The target is a peptidoglycan endopeptidase from Sphingosinicellaceae, or possibly one domain of it: MPRHSRHIDIARAARACVGTRCRVQGRVPGLALDCIGVAIAAAKGAGLSLSVPHDYCLSADNRDRLAAGLAGAGCLPRDGKPLAGDLALIAVAPAQHHLAVCCGDTFVHAHFGLGRVVEAPLPPEWTPAAWRFPET

The starting nanobody, numbered sequentially along the chain, is: QGQLVESGGGLVQPGGSLRLSCADAGSSSYYNDMAWYRQAPGKERELVARILGYRFIEYADFVKGRFTISRDNAKSTLYLQMNSLKPEDTAMYYCARDKGGIFSATYYWGQGTRVTVSA

In silico complex, binder last:
């Protein structure tokens, strides 16, 4: 039986990504691939393998595509605010969603404006939806 | 309100040292991305050093080991230790805190503190 909580391993792995360069290539479809990379690294820290869909695309109204990708990878939506070790599917603009890893009061995500992965609290106008990594 | 107040600027001889401080009243500043920028007369504002998230630190190339950025989370204060100062370092120095964007870097800015390096 496990001796430590998986959410601690997820948060630790996400935090280890801070400072990593973001991939801001013009041909990459959507910023979700870069924010998905953070999620993959966090999952790997907990001994999980998160499958990356080939055709993720950040376009207008991309929420359903991102949610379908998470569900297809075995993640489950959760009621309430994200807790440490959750993924957050975040409404950052009317037609734009972003993925982050919740570390408690802070979130790790790809910040394309700064060109690096960062850890910060969310602006209050951003609306996160919680998703749990697969149990096993 | 997240107000940034810089201090520690002044007049110093070449080769001298100064320590800049930036008080950040926001409690969330423990993990906010923060930076020092400078602006010399007639020039554009430029990055000097930044600290991202927990401990990632990046310096502009012109720093060449002369400056050290640090943060005291208990005091909500960002520091810039400036050693081996040169006349070219003469500028207004600004503290900046990232607003938490994704696609652009937008900042809350302090009022600045003046550093003058002259013989």
């Amino acid at each position: 039986m496990p001796r430590h909580s998986r959410h601690i391993d997820i948060a630790r792995a996400a935090r280890a990504c801070v400072g990593t360069r973001c991939r801001v290539q013009g041909r990459v479809p959507g910023l979700a691939l870069d924010c998905i990379g953070v999620a993959i690294a966090a999952a790997k820290g907990a001994g999980l393998s998160l499958s990356v869909p080939h055709d993720y695309c950040l376009s207008a109204d991309n929420r359903d595509r991102l949610a379908a990708g998470l569900a297809g990878a075995g993640c489950l939506p959760r009621d309430g605010k994200p807790l440490a070790g959750d993924l957050a599917l975040i409404a950052v603009a009317p037609a734009q969603h972003h993925l982050a890893v919740c570390c408690g009061d802070t979130f790790v995500h790809a910040h394309f404006g700064l060109g690096r992965v960062v850890e910060a609290p969310l602006p209050p106008e951003w609306t996160p939806a919680a998703w749990r990594f697969p149990e096993t | 309100q997240g107000q940034l107040v810089e201090s520690g600027g002044g007049l110093v001889q070449p080769g001298g040292s100064l320590r800049l401080s930036c008080a950040d009243a926001g409690s969330s500043s423990y993990y906010n991305d923060m930076a020092w920028y400078r602006q010399a007369p007639g020039k554009e504002r430029e990055l000097v050093a930044r600290i991202l998230g927990y401990r990632f630190i990046e310096y502009a190339d012109f720093v060449k080991g002369r400056f050290t950025i640090s943060r005291d989370n208990a005091k909500s204060t960002l520091y810039l230790q400036m050693n081996s100062l040169k006349p070219e370092d003469t500028a207004m120095y600004y503290c900046a805190r990232d607003k938490g964007g994704i696609f652009s870097a937008t900042y809350y800015w302090g009022q600045g503190t003046r550093v003058t390096v002259s013989a």

All structures and outcomes here are computed predictions, untested by experiment.

The first step, D98K+G100Y in the binder's CDR3, ranks worse than the start. It reverses a charge and replaces a flexible glycine with an aromatic residue. Neither design is placed reliably on the target, so contacts cannot explain the loss.

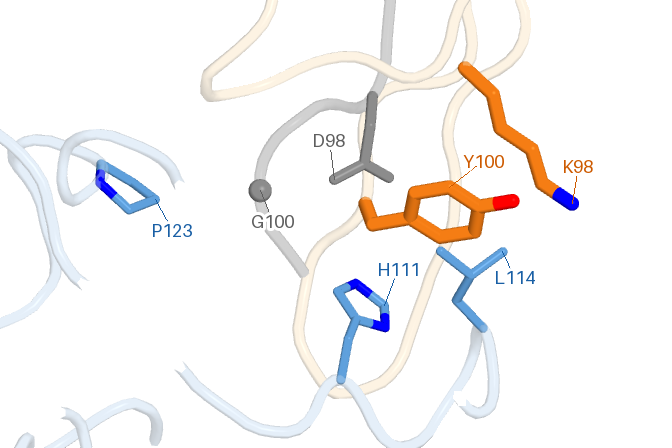
D98K+G100Y with target H111, L114 and P123, showing old side chains in gray, new ones in orange and target residues in blue. Throughout, dashed lines are the polar contacts of just the one model drawn; the text counts only contacts that most of the models share.

With S104G, also in CDR3, predicted affinity decreases. Glycine generally loosens a loop, but the binding position is still uncertain and the cause is unclear.

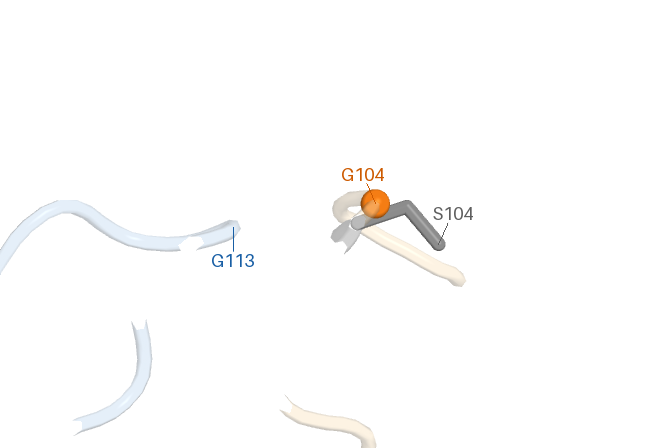
S104G with target G113.

L52D in CDR2 makes the nanobody less likely to bind, by the model. A hydrophobic side chain becomes an acid, again without a dependable complex to interpret. The start remains the best design so far.

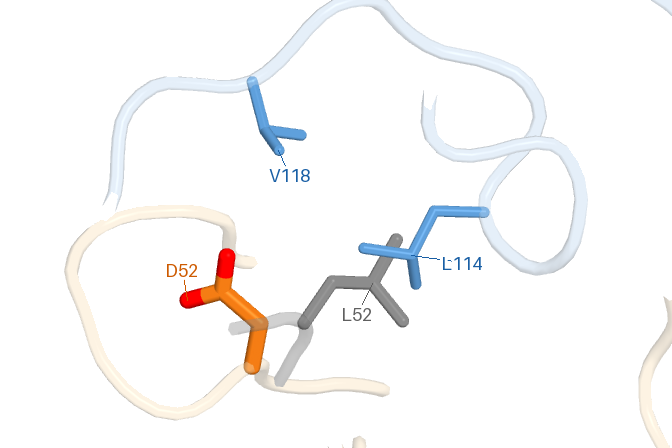
L52D with target L114 and V118, the old binder laid onto the new pose.

G101N+I102P in CDR3 ranks better, and both swaps are carried forward. The binder now settles into a defined position. Its N101 makes a backbone hydrogen bond to target H111 and rests against W126. Its P102 lies against target V92 and H98 and forms backbone-to-backbone hydrogen bonds with F112 and G113. Proline may hold the loop in a shape suited to this pairing, although the two swaps cannot be judged separately.

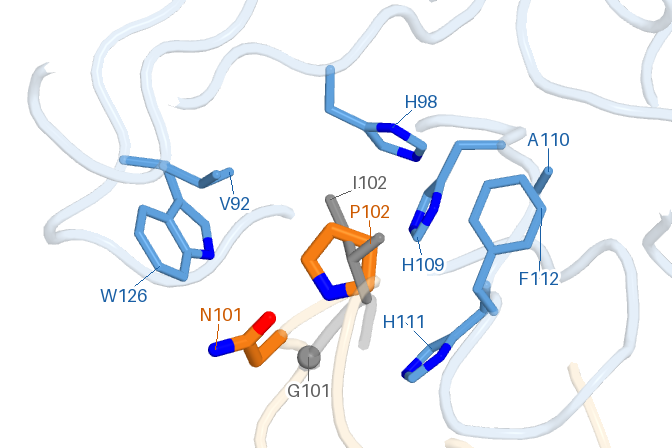
G101N+I102P with target V92, H98, H111, F112 and W126.

For Y30R+Y54P, in CDR1 and CDR2 respectively, predicted affinity increases, and the pair is kept. Binder position 30 has no consistent partner before or after, while position 54 loses a faint contact with target E119. These contacts do not account for the gain.

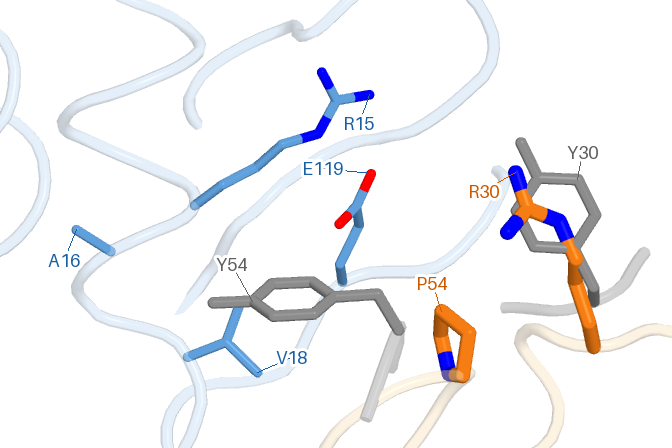
Y30R+Y54P with target R15, A16, V18 and E119.

F103P in CDR3 ranks far worse than the best design so far. The phenylalanine sits among target L58, V92, Q96, H98 and F112, and with proline the binder can no longer be placed reliably. Removing the ring probably empties this largely hydrophobic site, and a second consecutive proline may also distort the loop.

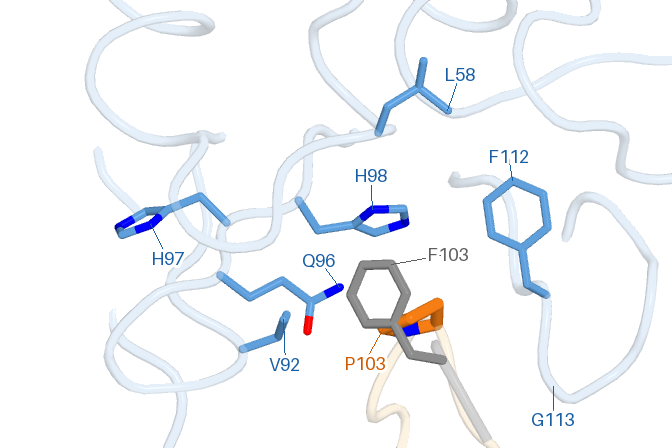
F103P with target L58, V92, Q96, H98 and F112.

After G100L in CDR3, the design is less likely to bind, by the model. Glycine only grazes target H111 and W126, whereas leucine leans on target P123. A new contact need not be a net gain: the loop may depend on glycine's small size or backbone freedom.

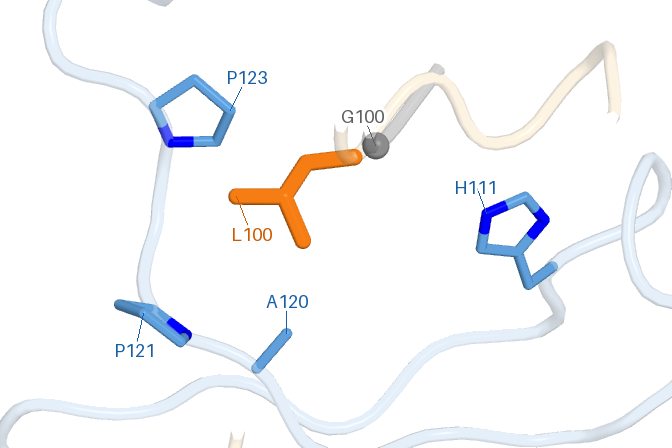
G100L with target H111, A120, P121 and P123.

The CDR3 swap Y107F increases predicted affinity and joins the best design so far. Tyrosine only brushes target L114, but phenylalanine packs against it. Dropping the polar hydroxyl plausibly lets the ring sit more comfortably beside a nonpolar leucine.

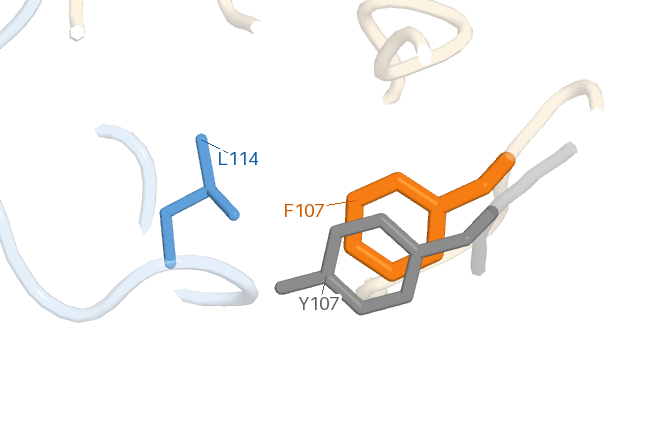
Y107F with target L114.

D98S+F103M, both in CDR3, ranks worse. Binder D98 hydrogen-bonds to target H111 and lies against both H111 and L114, while the shorter serine scarcely reaches either. Methionine keeps most of the phenylalanine's partners but loses target V92. Either loss could matter, and a new contact between binder P102 and target H111 does not compensate.

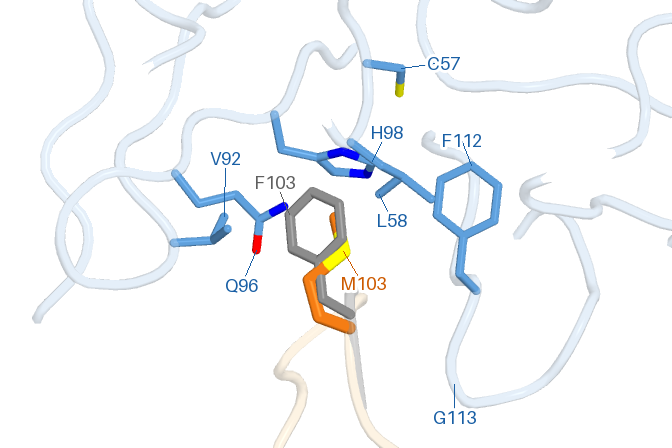
F103M with target L58, V92, Q96, H98 and F112.

With F103Y+S104L in CDR3, predicted affinity is about unchanged, and the pair is not kept. Tyrosine retains target V92, Q96, H98 and F112, loses L58, and adds hydrogen bonds to H98 and the backbone of H97. Leucine, like serine, only skims target H111 and G113. The new hydrogen bonds may merely repay the cost of taking a hydroxyl out of water, or the swaps may offset each other.

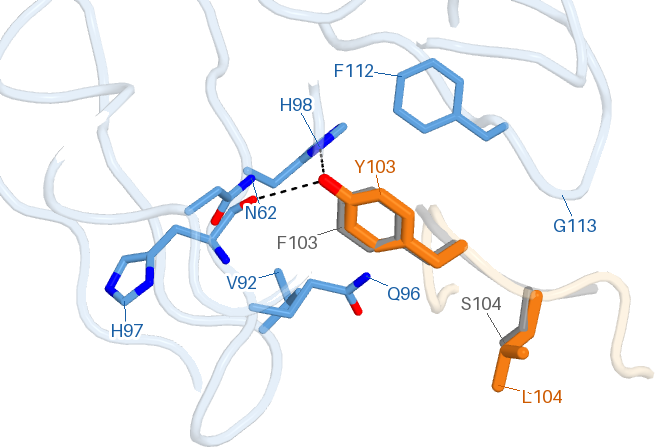
F103Y+S104L with target V92, Q96, H97, H98, F112 and G113.

D33I in CDR1 makes the design more likely to bind, by the model, and is carried forward. Aspartate lies against target L114, whereas isoleucine meets target V118 and A120. This nonpolar patch probably suits a branched hydrocarbon better than a charge. CDR2 adjusts too: binder L52 gains a backbone-to-backbone hydrogen bond with target E119, binder P54 touches the same residue, and binder F56 moves from target R116 to V18. In exchange, binder Y31 loses target E119, and binder D98 loses target L114.

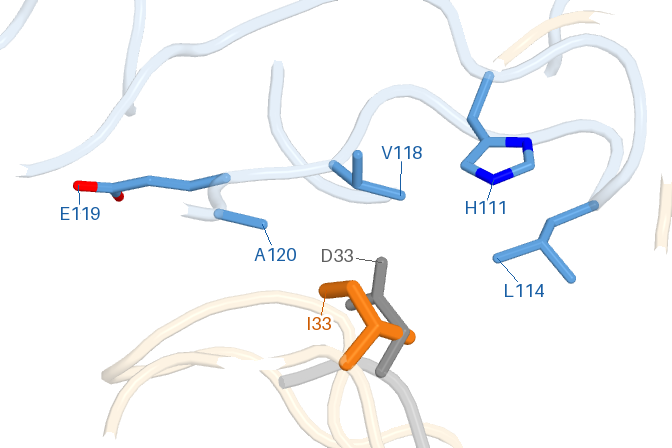
D33I with target L114, V118, E119 and A120.

For I33E+D98N, spanning CDR1 and CDR3, predicted affinity decreases sharply. Glutamate gives up target A120 and brings a charge against target L114 and V118. Asparagine keeps the hydrogen bond to target H111 but no longer packs against it, though binder P102 now does. Returning an acid to the nonpolar patch is a likely cost, consistent with the previous step, but neutralizing binder D98 may contribute.

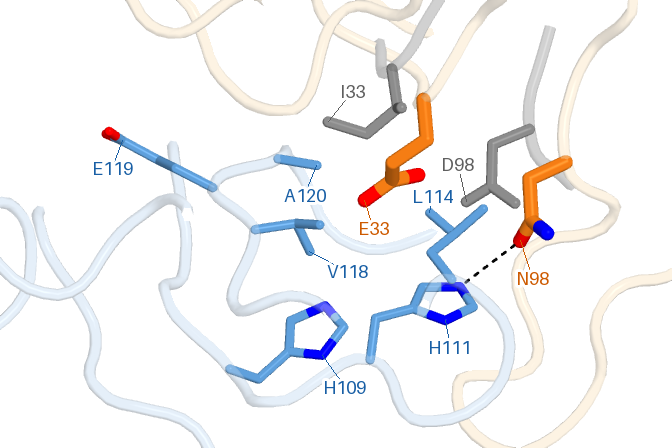
I33E+D98N with target H111, L114, V118 and A120.

R50Y+S104F, in CDR2 and CDR3, ranks far worse. Tyrosine removes a positive charge near target R116 and contacts L114 and V118. Phenylalanine, replacing a lightly engaged serine, lies along target A91 to P94 and makes a backbone hydrogen bond to H111. However, the whole binder shifts: its I33 loses target V118 and A120, and its Y31 slides from target T106 to L122, P123 and P124. That displacement seems to outweigh the local gains.

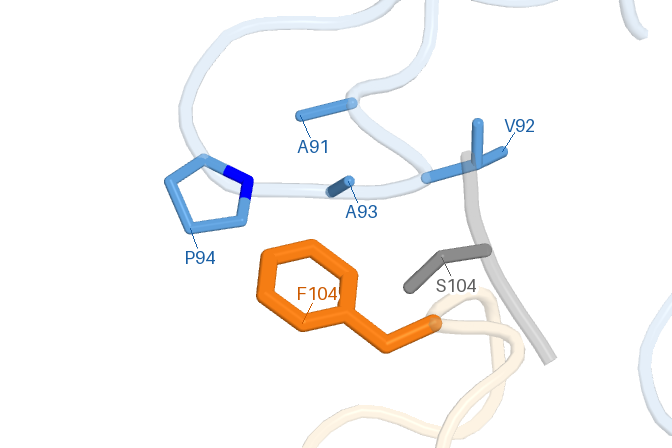
S104F with target A91, V92, A93 and P94, the old binder laid onto the new pose.

N32P+F56Y, in CDR1 and CDR2, ranks about level with the best design so far, which stays as it is. Either residue at binder position 32 only grazes target P121, and either ring at position 56 covers target V18 and G19. The unchanged contacts fit the outcome.

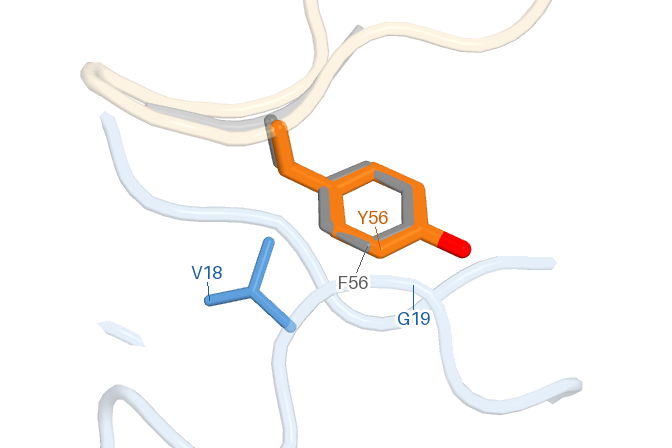
F56Y with target V18 and G19.

G53N+A105V, in CDR2 and CDR3, leaves the design far less likely to bind, by the model. Asparagine turns a faint contact with target E119 into a hydrogen bond to its backbone, and valine sits on target G113 as alanine does. Yet the binder shifts again, pulling its I33 off target V118 and A120 and moving its Y31 from target T106 to L122 through P124. Extra bulk at one or both positions may force the move.

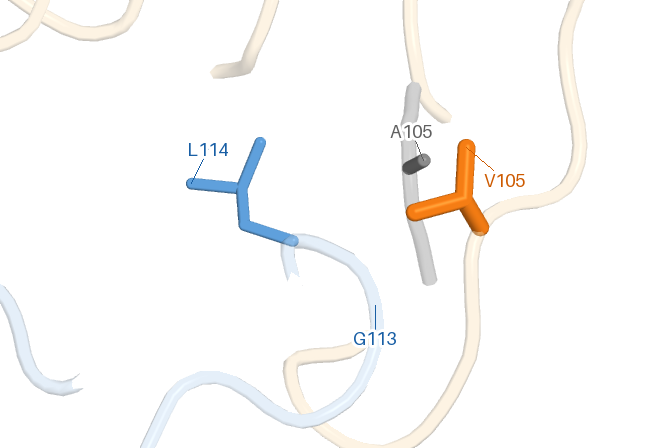
A105V with target G113 and L114.

The overall best design combines Y30R+D33I+Y54P+G101N+I102P+Y107F. It ranks far better than the start and has a confidently predicted interface.

Its sequence is: QGQLVESGGGLVQPGGSLRLSCADAGSSSRYNIMAWYRQAPGKERELVARILGPRFIEYADFVKGRFTISRDNAKSTLYLQMNSLKPEDTAMYYCARDKGNPFSATFYWGQGTRVTVSA

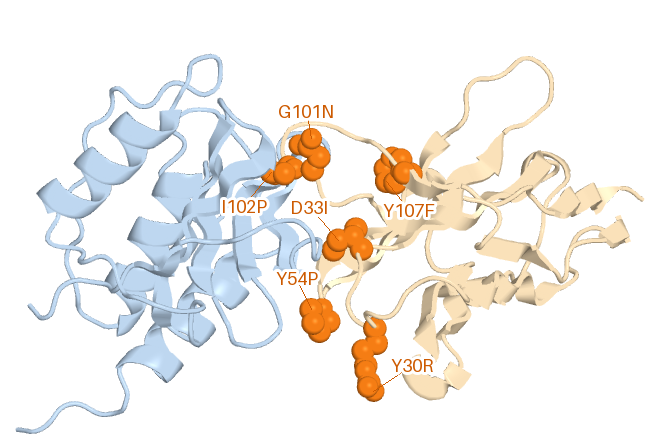
The final complex, with the target in pale blue, the binder in pale orange and side chains that differ from the start as orange spheres.

Against this target, the predictions favor a CDR3 built around P102 and F103. The proline, introduced together with N101, contacts target V92, H98 and W126 and pairs with the backbone of F112 and G113. Position 103 suits an aromatic ring against target V92, Q96, H98 and F112. On either side, binder D98 hydrogen-bonds to target H111, and the nonpolar ring of binder F107 covers target L114.

They also favor hydrophobic side chains along the target strand from V118 to A120: binder I33, and binder L52, whose backbone pairs with target E119. An aromatic ring at binder position 56 covers target V18 and G19, and binder E58, never varied, forms a salt bridge with target R116.

The predictions disfavor an acid at binder position 33, proline at 103 and leucine in place of G100. On weaker evidence, from paired swaps or uncertain complexes, they also favor keeping binder R50, L52 and D98 and the small G53, S104 and A105. Extra contacts are best avoided when they come with a shift that lifts binder I33 off its nonpolar patch.